Q: The target is a BON domain-containing protein from the Terrabacteria group, possibly a single domain of it: MTAGPGVPGRVEISARALHSLARAVAAERLGAPARRVRVELGDHAGGLALQVTGPIRTQDDVVASAVAAAERVRVRVGELSGRRVGSAHIELTGIVHEHDGRVR

The starting design is a 75-residue minibinder: SREQIELAKKYIEEGRKEAAKGGEKAKEIYRNFKSAFEEFIRLLEAPPPIIAVRFSKRFIRELFEEFLKKVKAAN

The predicted pose of the binder on its target:
Amino acid sequence: MTAGPGVPGRVEISARALHSLARAVAAERLGAPARRVRVELGDHAGGLALQVTGPIRTQDDVVASAVAAAERVRVRVGELSGRRVGSAHIELTGIVHEHDGRVR
Amino acid sequence: SREQIELAKKYIEEGRKEAAKGGEKAKEIYRNFKSAFEEFIRLLEAPPPIIAVRFSKRFIRELFEEFLKKVKAAN
């Protein structure tokens, strides 16, 4: 087994797998189809910088939901990569109007 | 983000005028809308944190249009 930077002895997750997971987590938290969510992972100042772009499903507190989504993706990416995520930015680009039918 | 702040302020004022045409339910819808848009402005003016949320002009416009539909339906 080889480890990625900063986490010896762990199985290394590929950049593509990490990107795909980050997109899935972001899409779930935003209530959006994954195909409408874009994620960029970059290196900055020794850590990861995360950018998420996509729509959000309408709900009572959109700002709190977006903040929670950004924090959840940041935590999850950090856990999976074994790297520090120094920033997580979300740009909301639209509204998802369709009812998904799930009980909340 | 100055353009998004100016757009949000514009829609707060336009929303006030539209809600004034309606009854108490329309005014309640406006208060919630105004509160959300004021929070958008605060986040856009704040120093960038580790977690940042930004709002495109399209997003702001779509939320305002949704507000207008709710006010029209309440009348």
């Amino acid at each position: 087994m080889t480890a990625g930077p900063g986490v010896p002895g762990r199985v290394e997750i590929s950049a593509r797998a990490l990107h795909s997971l980050a997109r899935a987590v972001a899409a779930e938290r935003l209530g959006a189809p994954a195909r409408r969510v874009r994620v960029e992972l970059g290196d900055h100042a020794g850590g990861l910088a995360l950018q998420v772009t996509g729509p959000i499903r309408t709900q009572d507190d959109v700002v709190a939901s977006a903040v929670a989504a950004a924090e959840r993706v940041r935590v999850r990416v950090g856990e999976l990569s074994g790297r520090r995520v120094g920033s997580a930015h979300i740009e909301l680009t639209g509204i998802v109007h369709e009812h998904d039918g799930r009980v909340r | 983000s100055r353009e998004q702040i100016e757009l949000a302020k514009k829609y707060i004022e336009e929303g006030r005028k539209e809600a004034a045409k309606g009854g108490e339910k329309a005014k309640e819808i406006y208060r919630n809308f105004k509160s959300a848009f004021e929070e958008f402005i605060r986040l856009l003016e704040a120093p960038p944190p580790i977690i940042a949320v930004r709002f495109s002009k399209r997003f702001i416009r779509e939320l305002f249009e949704e507000f207008l539909k709710k006010v029209k339906a309440a009348n």

How does it sit on the target?

A: All the structures and binding effects here are computed predictions, not measurements. The binder's strand, residues 51 to 55, lies along the target strand around A88 to L92, paired through backbone hydrogen bonds. Binder I51 and V53 reach across to a neighbouring target helix. The binder's second helix covers target V63, and its third lies against the target loop around I95.

Q: The starting design is our baseline, then. The first substitution is I51M, where the isoleucine touches target V67, A70, E71 and R74. Is it true, as my colleague thinks, that this design binds more poorly?

A: Yes, the prediction sides with your colleague. No reliable pose emerges, so the new contacts are unknown. Branched isoleucine may fit against the target helix better than the longer, more flexible methionine.

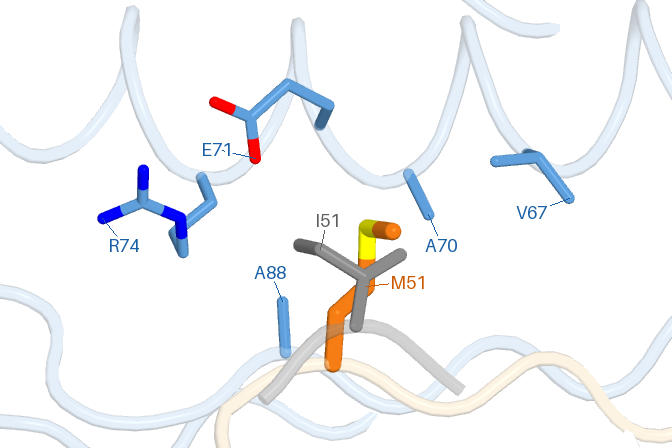
I51M beside target V67, A70, E71 and R74, with the old side chain gray, the new one orange and target residues blue. In every panel, a dashed line is a polar contact in that particular model; a bond that most other predictions lack is treated as absent in the text.

Q: Binder E39 rests on target V63, and binder V53 on target A66, V67 and L92. If the baseline acquires E39I and V53I together, which way does binding move?

A: Downward, by prediction. The binder cannot be placed with confidence. An extra carbon at position 53 might crowd the space between the target's helix and strand, but either substitution could be responsible.

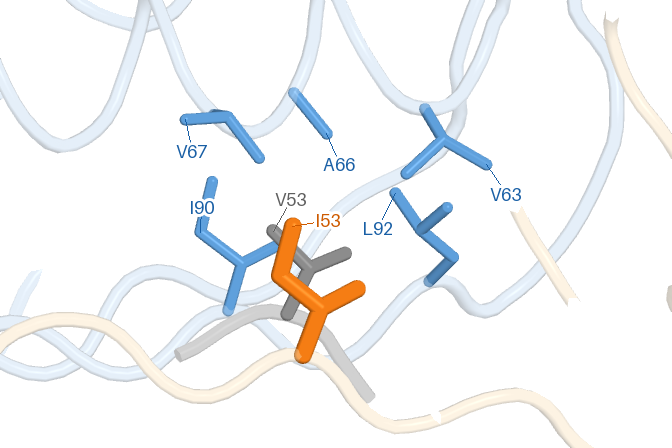
V53I with target V63, A66, V67, I90 and L92.

Q: F59W enlarges a ring that contacts target I56, L92, T93, G94 and I95. Can you tell me whether binding gets worse or better?

A: Worse is the expectation. There is no dependable structure to inspect, though tryptophan could be too bulky to settle against this loop.

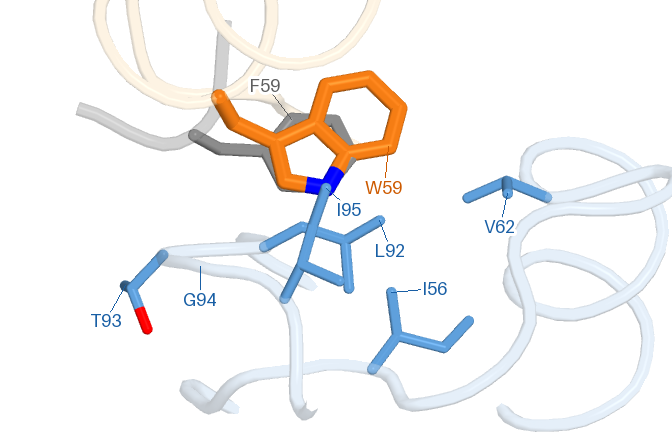
F59W among target I56, V62 and L92 to I95.

Q: V53N changes the valine lying against target A66, V67 and L92. My colleague thinks it binds more poorly than the baseline. Is that so?

A: Yes, predicted binding is far weaker, and the pose is uncertain. Asparagine would put a polar amide among nonpolar side chains, probably giving up water without finding hydrogen bonds in return.

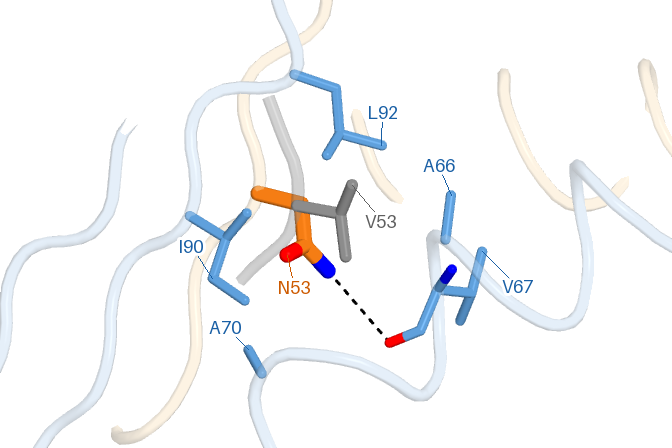
V53N with target A66, V67, A70, I90 and L92.

Q: Binder S56 hydrogen bonds to the backbone of target L92 and touches target T93. Supposing the baseline takes S56L, where does binding go?

A: Probably nowhere; the prediction stays about flat. Leucine keeps the backbone pairing with target L92 and lies against E91 and T93. Binder R58 also leaves the like charge of target R36 and bonds to the backbone of target T93. These gains may offset losing the serine hydroxyl. The baseline keeps serine.

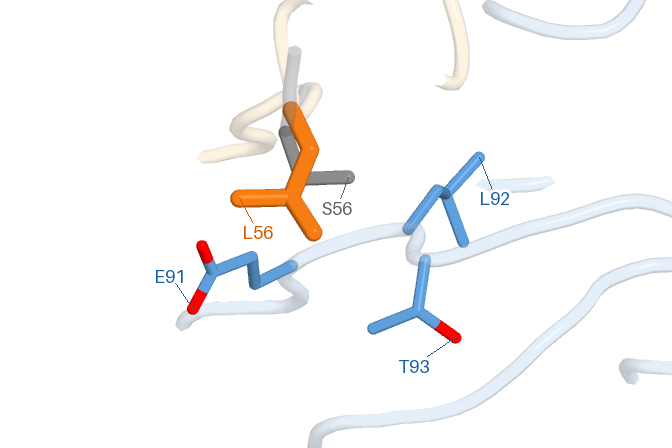
S56L beside target E91, L92 and T93.

Q: Binder A52 pairs with the backbone of target A88 and I90 and touches target H89. Does binding get worse or better with A52H?

A: Most likely neither, as modelled, so alanine stays. Histidine makes the same contacts, while binder V53 shifts from target L92 to I90. This position seems to work mainly through its backbone.

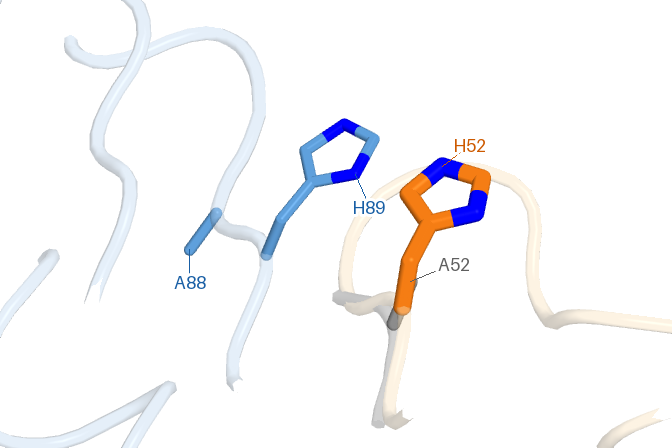
A52H next to target A88 and H89.

Q: F40M replaces a second-helix phenylalanine that presses on target V63. Is my colleague right to expect poorer binding?

A: No, it is predicted to bind far more strongly, and this design becomes the baseline. Methionine only grazes target V63, so its own contacts do not explain the gain. Elsewhere, binder L63 reaches target V62, binder E66 hydrogen bonds to target H97, and binder L43 leaves target V63. Removing a rigid ring may let the helices settle more favorably.

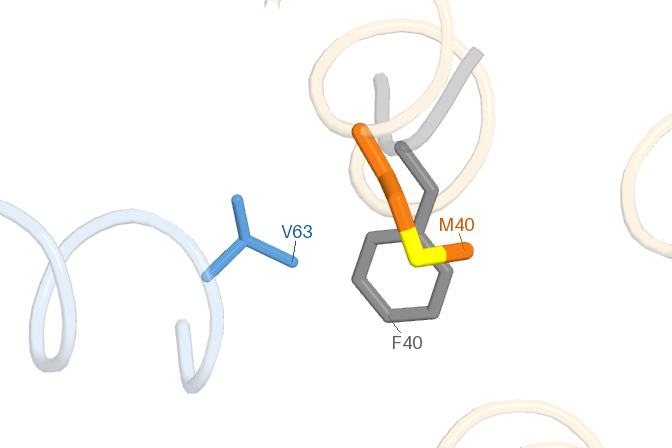
F40M beside target V63.

Q: Binder A52 still sits by target A88, H89 and I90, and binder F59 now touches target I56, L92, G94 and I95. If this baseline acquires A52S and F59M, which direction does binding take?

A: Steeply downward in the prediction. Serine keeps the strand pairing and adds a hydrogen bond to target H89. Methionine gains target T93 but loses I56, and binder S56 loses a bond to the backbone of target T93. Since position 52 tolerates histidine, the missing ring is the likelier cause, but neither substitution is tested alone.

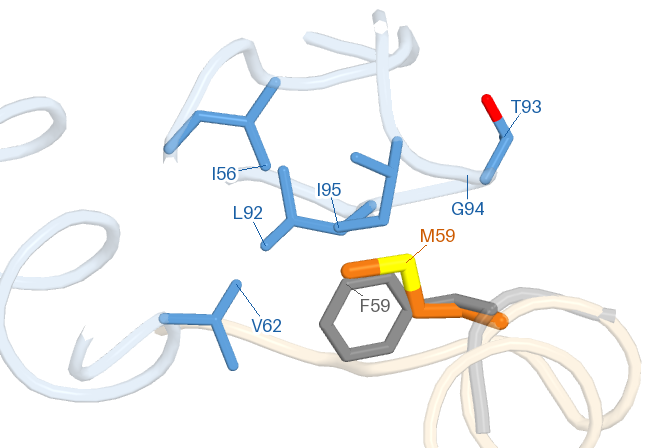
F59M among target I56, V62 and L92 to I95.

Q: With M40 in place, binder S56 bonds to the backbones of target L92 and T93. Can you tell me whether S56L is worse or better on this baseline?

A: Worse, according to the prediction. Leucine touches target E91 and T93, but the hydrogen bonds disappear, including the backbone pairing with L92. Serine apparently contributes more in this setting, so a substitution that is neutral in one design can be costly in another.

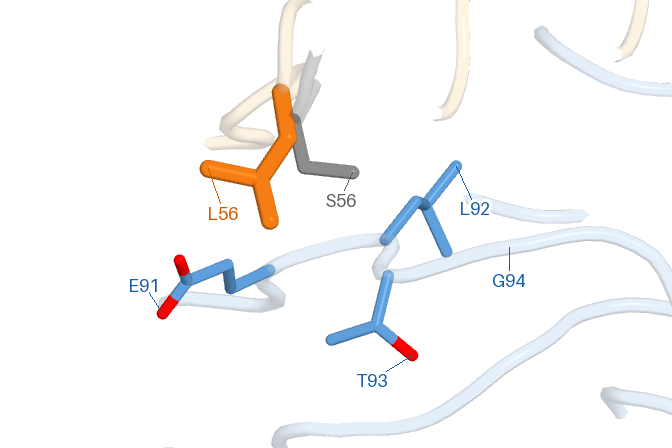
S56L with target E91, L92, T93 and G94.

Q: L63I alters the binder leucine touching target V62. Does it bind more poorly, as my colleague suspects?

A: No, computed binding is comparable, and leucine is retained. Isoleucine keeps target V62 and adds I95. Either nonpolar shape seems adequate, and an added contact need not bring a benefit.

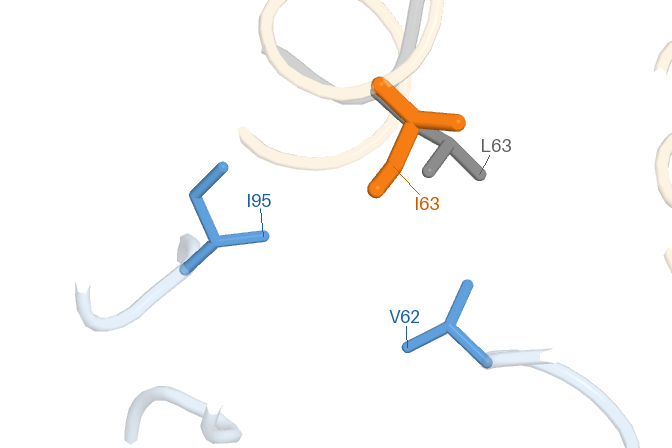
L63I with target V62 and I95.

Q: Binder I50 touches target R74 and pairs with the backbone of target A88, while binder F55 spans target V63 and L92. Where would I50L with F55V move binding?

A: Far downward, as modelled. Leucine preserves the contacts at position 50, but valine keeps only target L92. Binder L43 also replaces binder E39 against target V63. Valine may be too short to bridge the target's helix and strand, although I50L could share the blame.

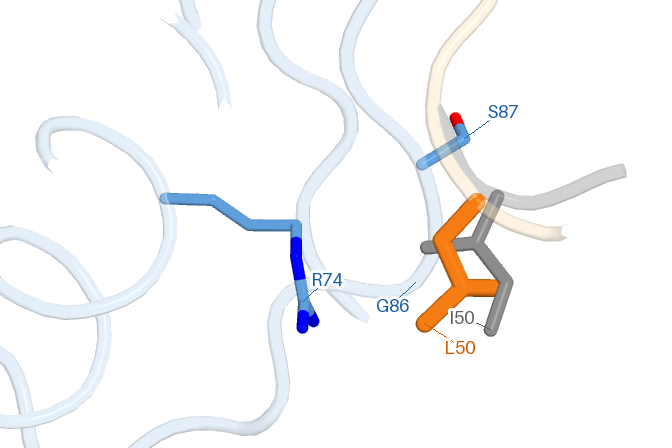
I50L near target R74, G86 and S87.

Q: E39F swaps out the glutamate resting on target V63. Does binding get worse or better?

A: Better, the prediction says, and F39 joins M40 in the baseline. The ring covers target V63, A64 and V67. That nonpolar face of the helix probably suits a broad aromatic side chain better than a charged carboxylate.

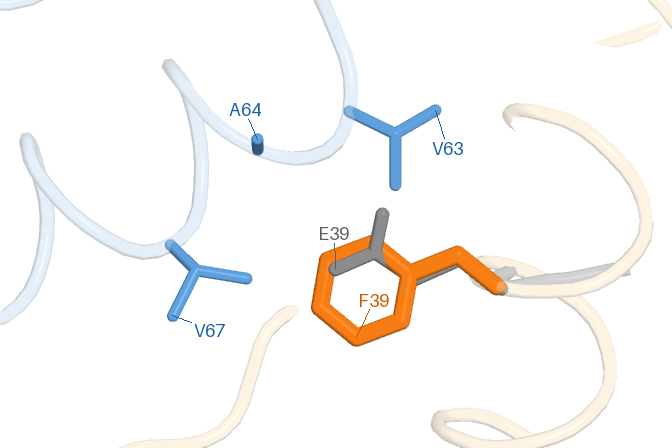
E39F against target V63, A64 and V67.

Q: F55Y adds a hydroxyl to the ring between target V63 and L92. My colleague expects poorer binding than the baseline. Is that true?

A: Yes, much poorer in the prediction. Tyrosine keeps those contacts and bonds to the backbone of target V63. However, binder F39 loses target V67, binder S56 loses its bond to target T93, and a salt bridge between binder K70 and target D60 breaks. Making room for the hydroxyl seems to disturb the surrounding interface.

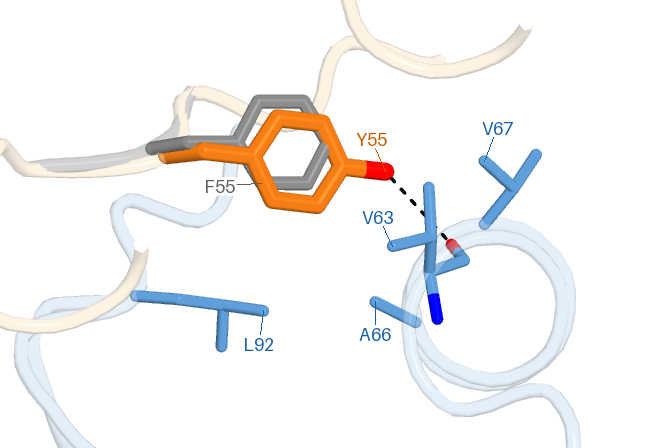
F55Y with target V63, A66, V67 and L92.

Q: Binder A36 just brushes target V63, and binder F39 covers target V63, A64 and V67. If the baseline acquires A36Q and F39Y, which way does binding move?

A: Upward, by prediction, and both are carried forward. Glutamine lies against target D61 and hydrogen bonds to the backbone of V62 and V63. Tyrosine covers the same patch as phenylalanine, while binder E66 loses its bond to target H97. The glutamine amide may satisfy exposed backbone groups at the start of the target helix, but the two substitutions' effects cannot be separated.

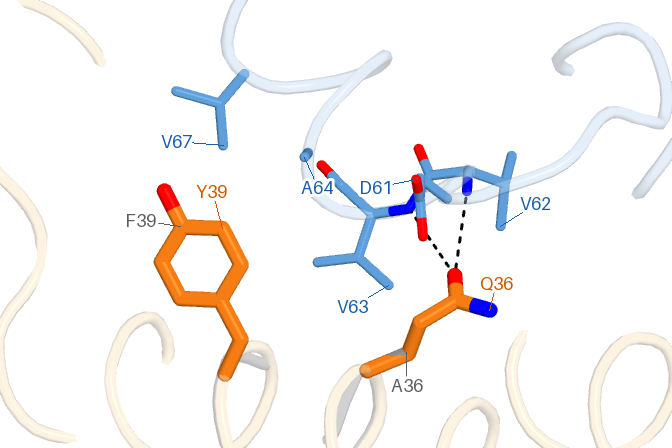
A36Q and F39Y with target D61, V62, V63, A64 and V67.

Q: Binder F55 still spans target V63 and L92 in this baseline. Can you tell me whether F55I makes binding worse or better?

A: It is expected to be far worse. Isoleucine holds target V63 but loses L92. Binder S56 also loses its bonds to target L92, and binder I51 leaves target R74, though binder V53 gains target I90. The smaller side chain probably leaves the end of the strand pairing poorly supported.

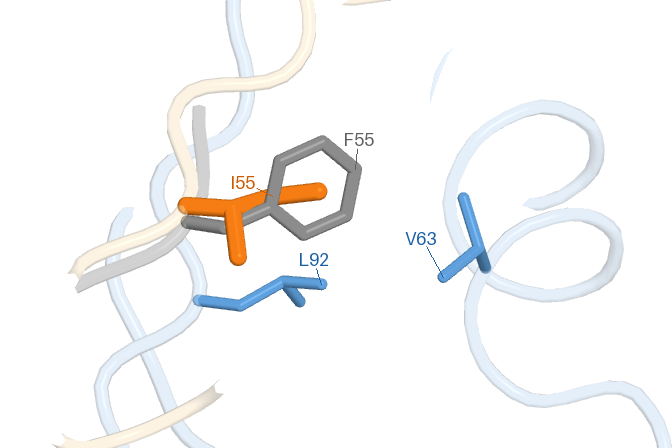
F55I beside target V63 and L92.

Q: F55L puts leucine in place of that same ring between target V63 and L92. Is my colleague right that it binds more poorly?

A: Yes, and the predicted loss is large. Leucine keeps target L92 but misses V63. Binder I51 loses target R74, and binder E66 loses target T58 and I95. New contacts from binder Q36 and V53, to target V63 and I90 respectively, apparently do not compensate. Being nonpolar seems insufficient here without the ring's reach.

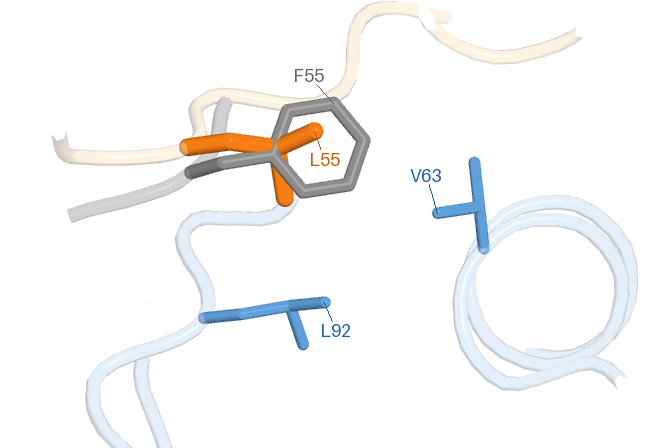
F55L beside target V63 and L92.

Q: Binder I50 now meets the target only through backbone pairing with A88. Supposing the baseline takes I50K, where does binding go?

A: Downward, as computed. Lysine keeps that pairing, so the contacts do not explain the drop. Its positive charge might be unwelcome near target R74.

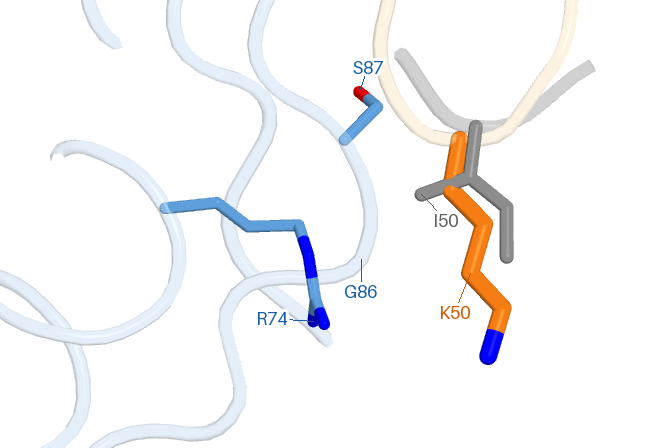
I50K near target R74, G86 and S87.

Q: Which design ranks best overall?

A: The one carrying A36Q, E39Y and F40M relative to the start. Its interface is confidently modelled, and its predicted binding is far better than the starting design's. Its sequence is: SREQIELAKKYIEEGRKEAAKGGEKAKEIYRNFKSQFEYMIRLLEAPPPIIAVRFSKRFIRELFEEFLKKVKAAN

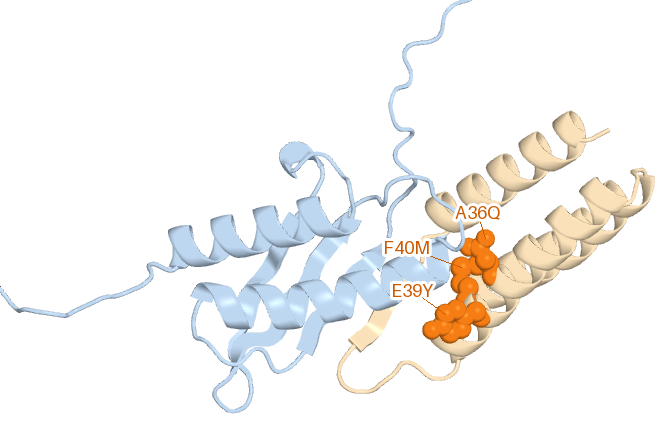
The whole final complex, with the target pale blue, the binder pale orange and the side chains from A36Q, E39Y and F40M as orange spheres.

Q: What does this target want from a binder?

A: The predictions favor a strand paired with the backbone of target A88, I90 and L92, carrying closely fitted nonpolar side chains. On the binder, that means isoleucine at 51, valine at 53 and especially phenylalanine at 55, bridging target V63 and L92. Serine at 56 extends the hydrogen bonding, and phenylalanine at 59 covers the adjoining target loop.

On the binder's second helix, they favor methionine over phenylalanine at 40 and an aromatic ring at 39 over target V63, A64 and V67. The best combination pairs tyrosine there with glutamine at 36, which reaches the target backbone. Binder positions 52 and 63 allow some latitude, accepting histidine and isoleucine respectively.

They argue against shrinking the binder's ring at 55 or adding a hydroxyl to it, and against a polar amide at 53, methionine at 51, tryptophan at 59, lysine at 50 and, once M40 is present, leucine at 56.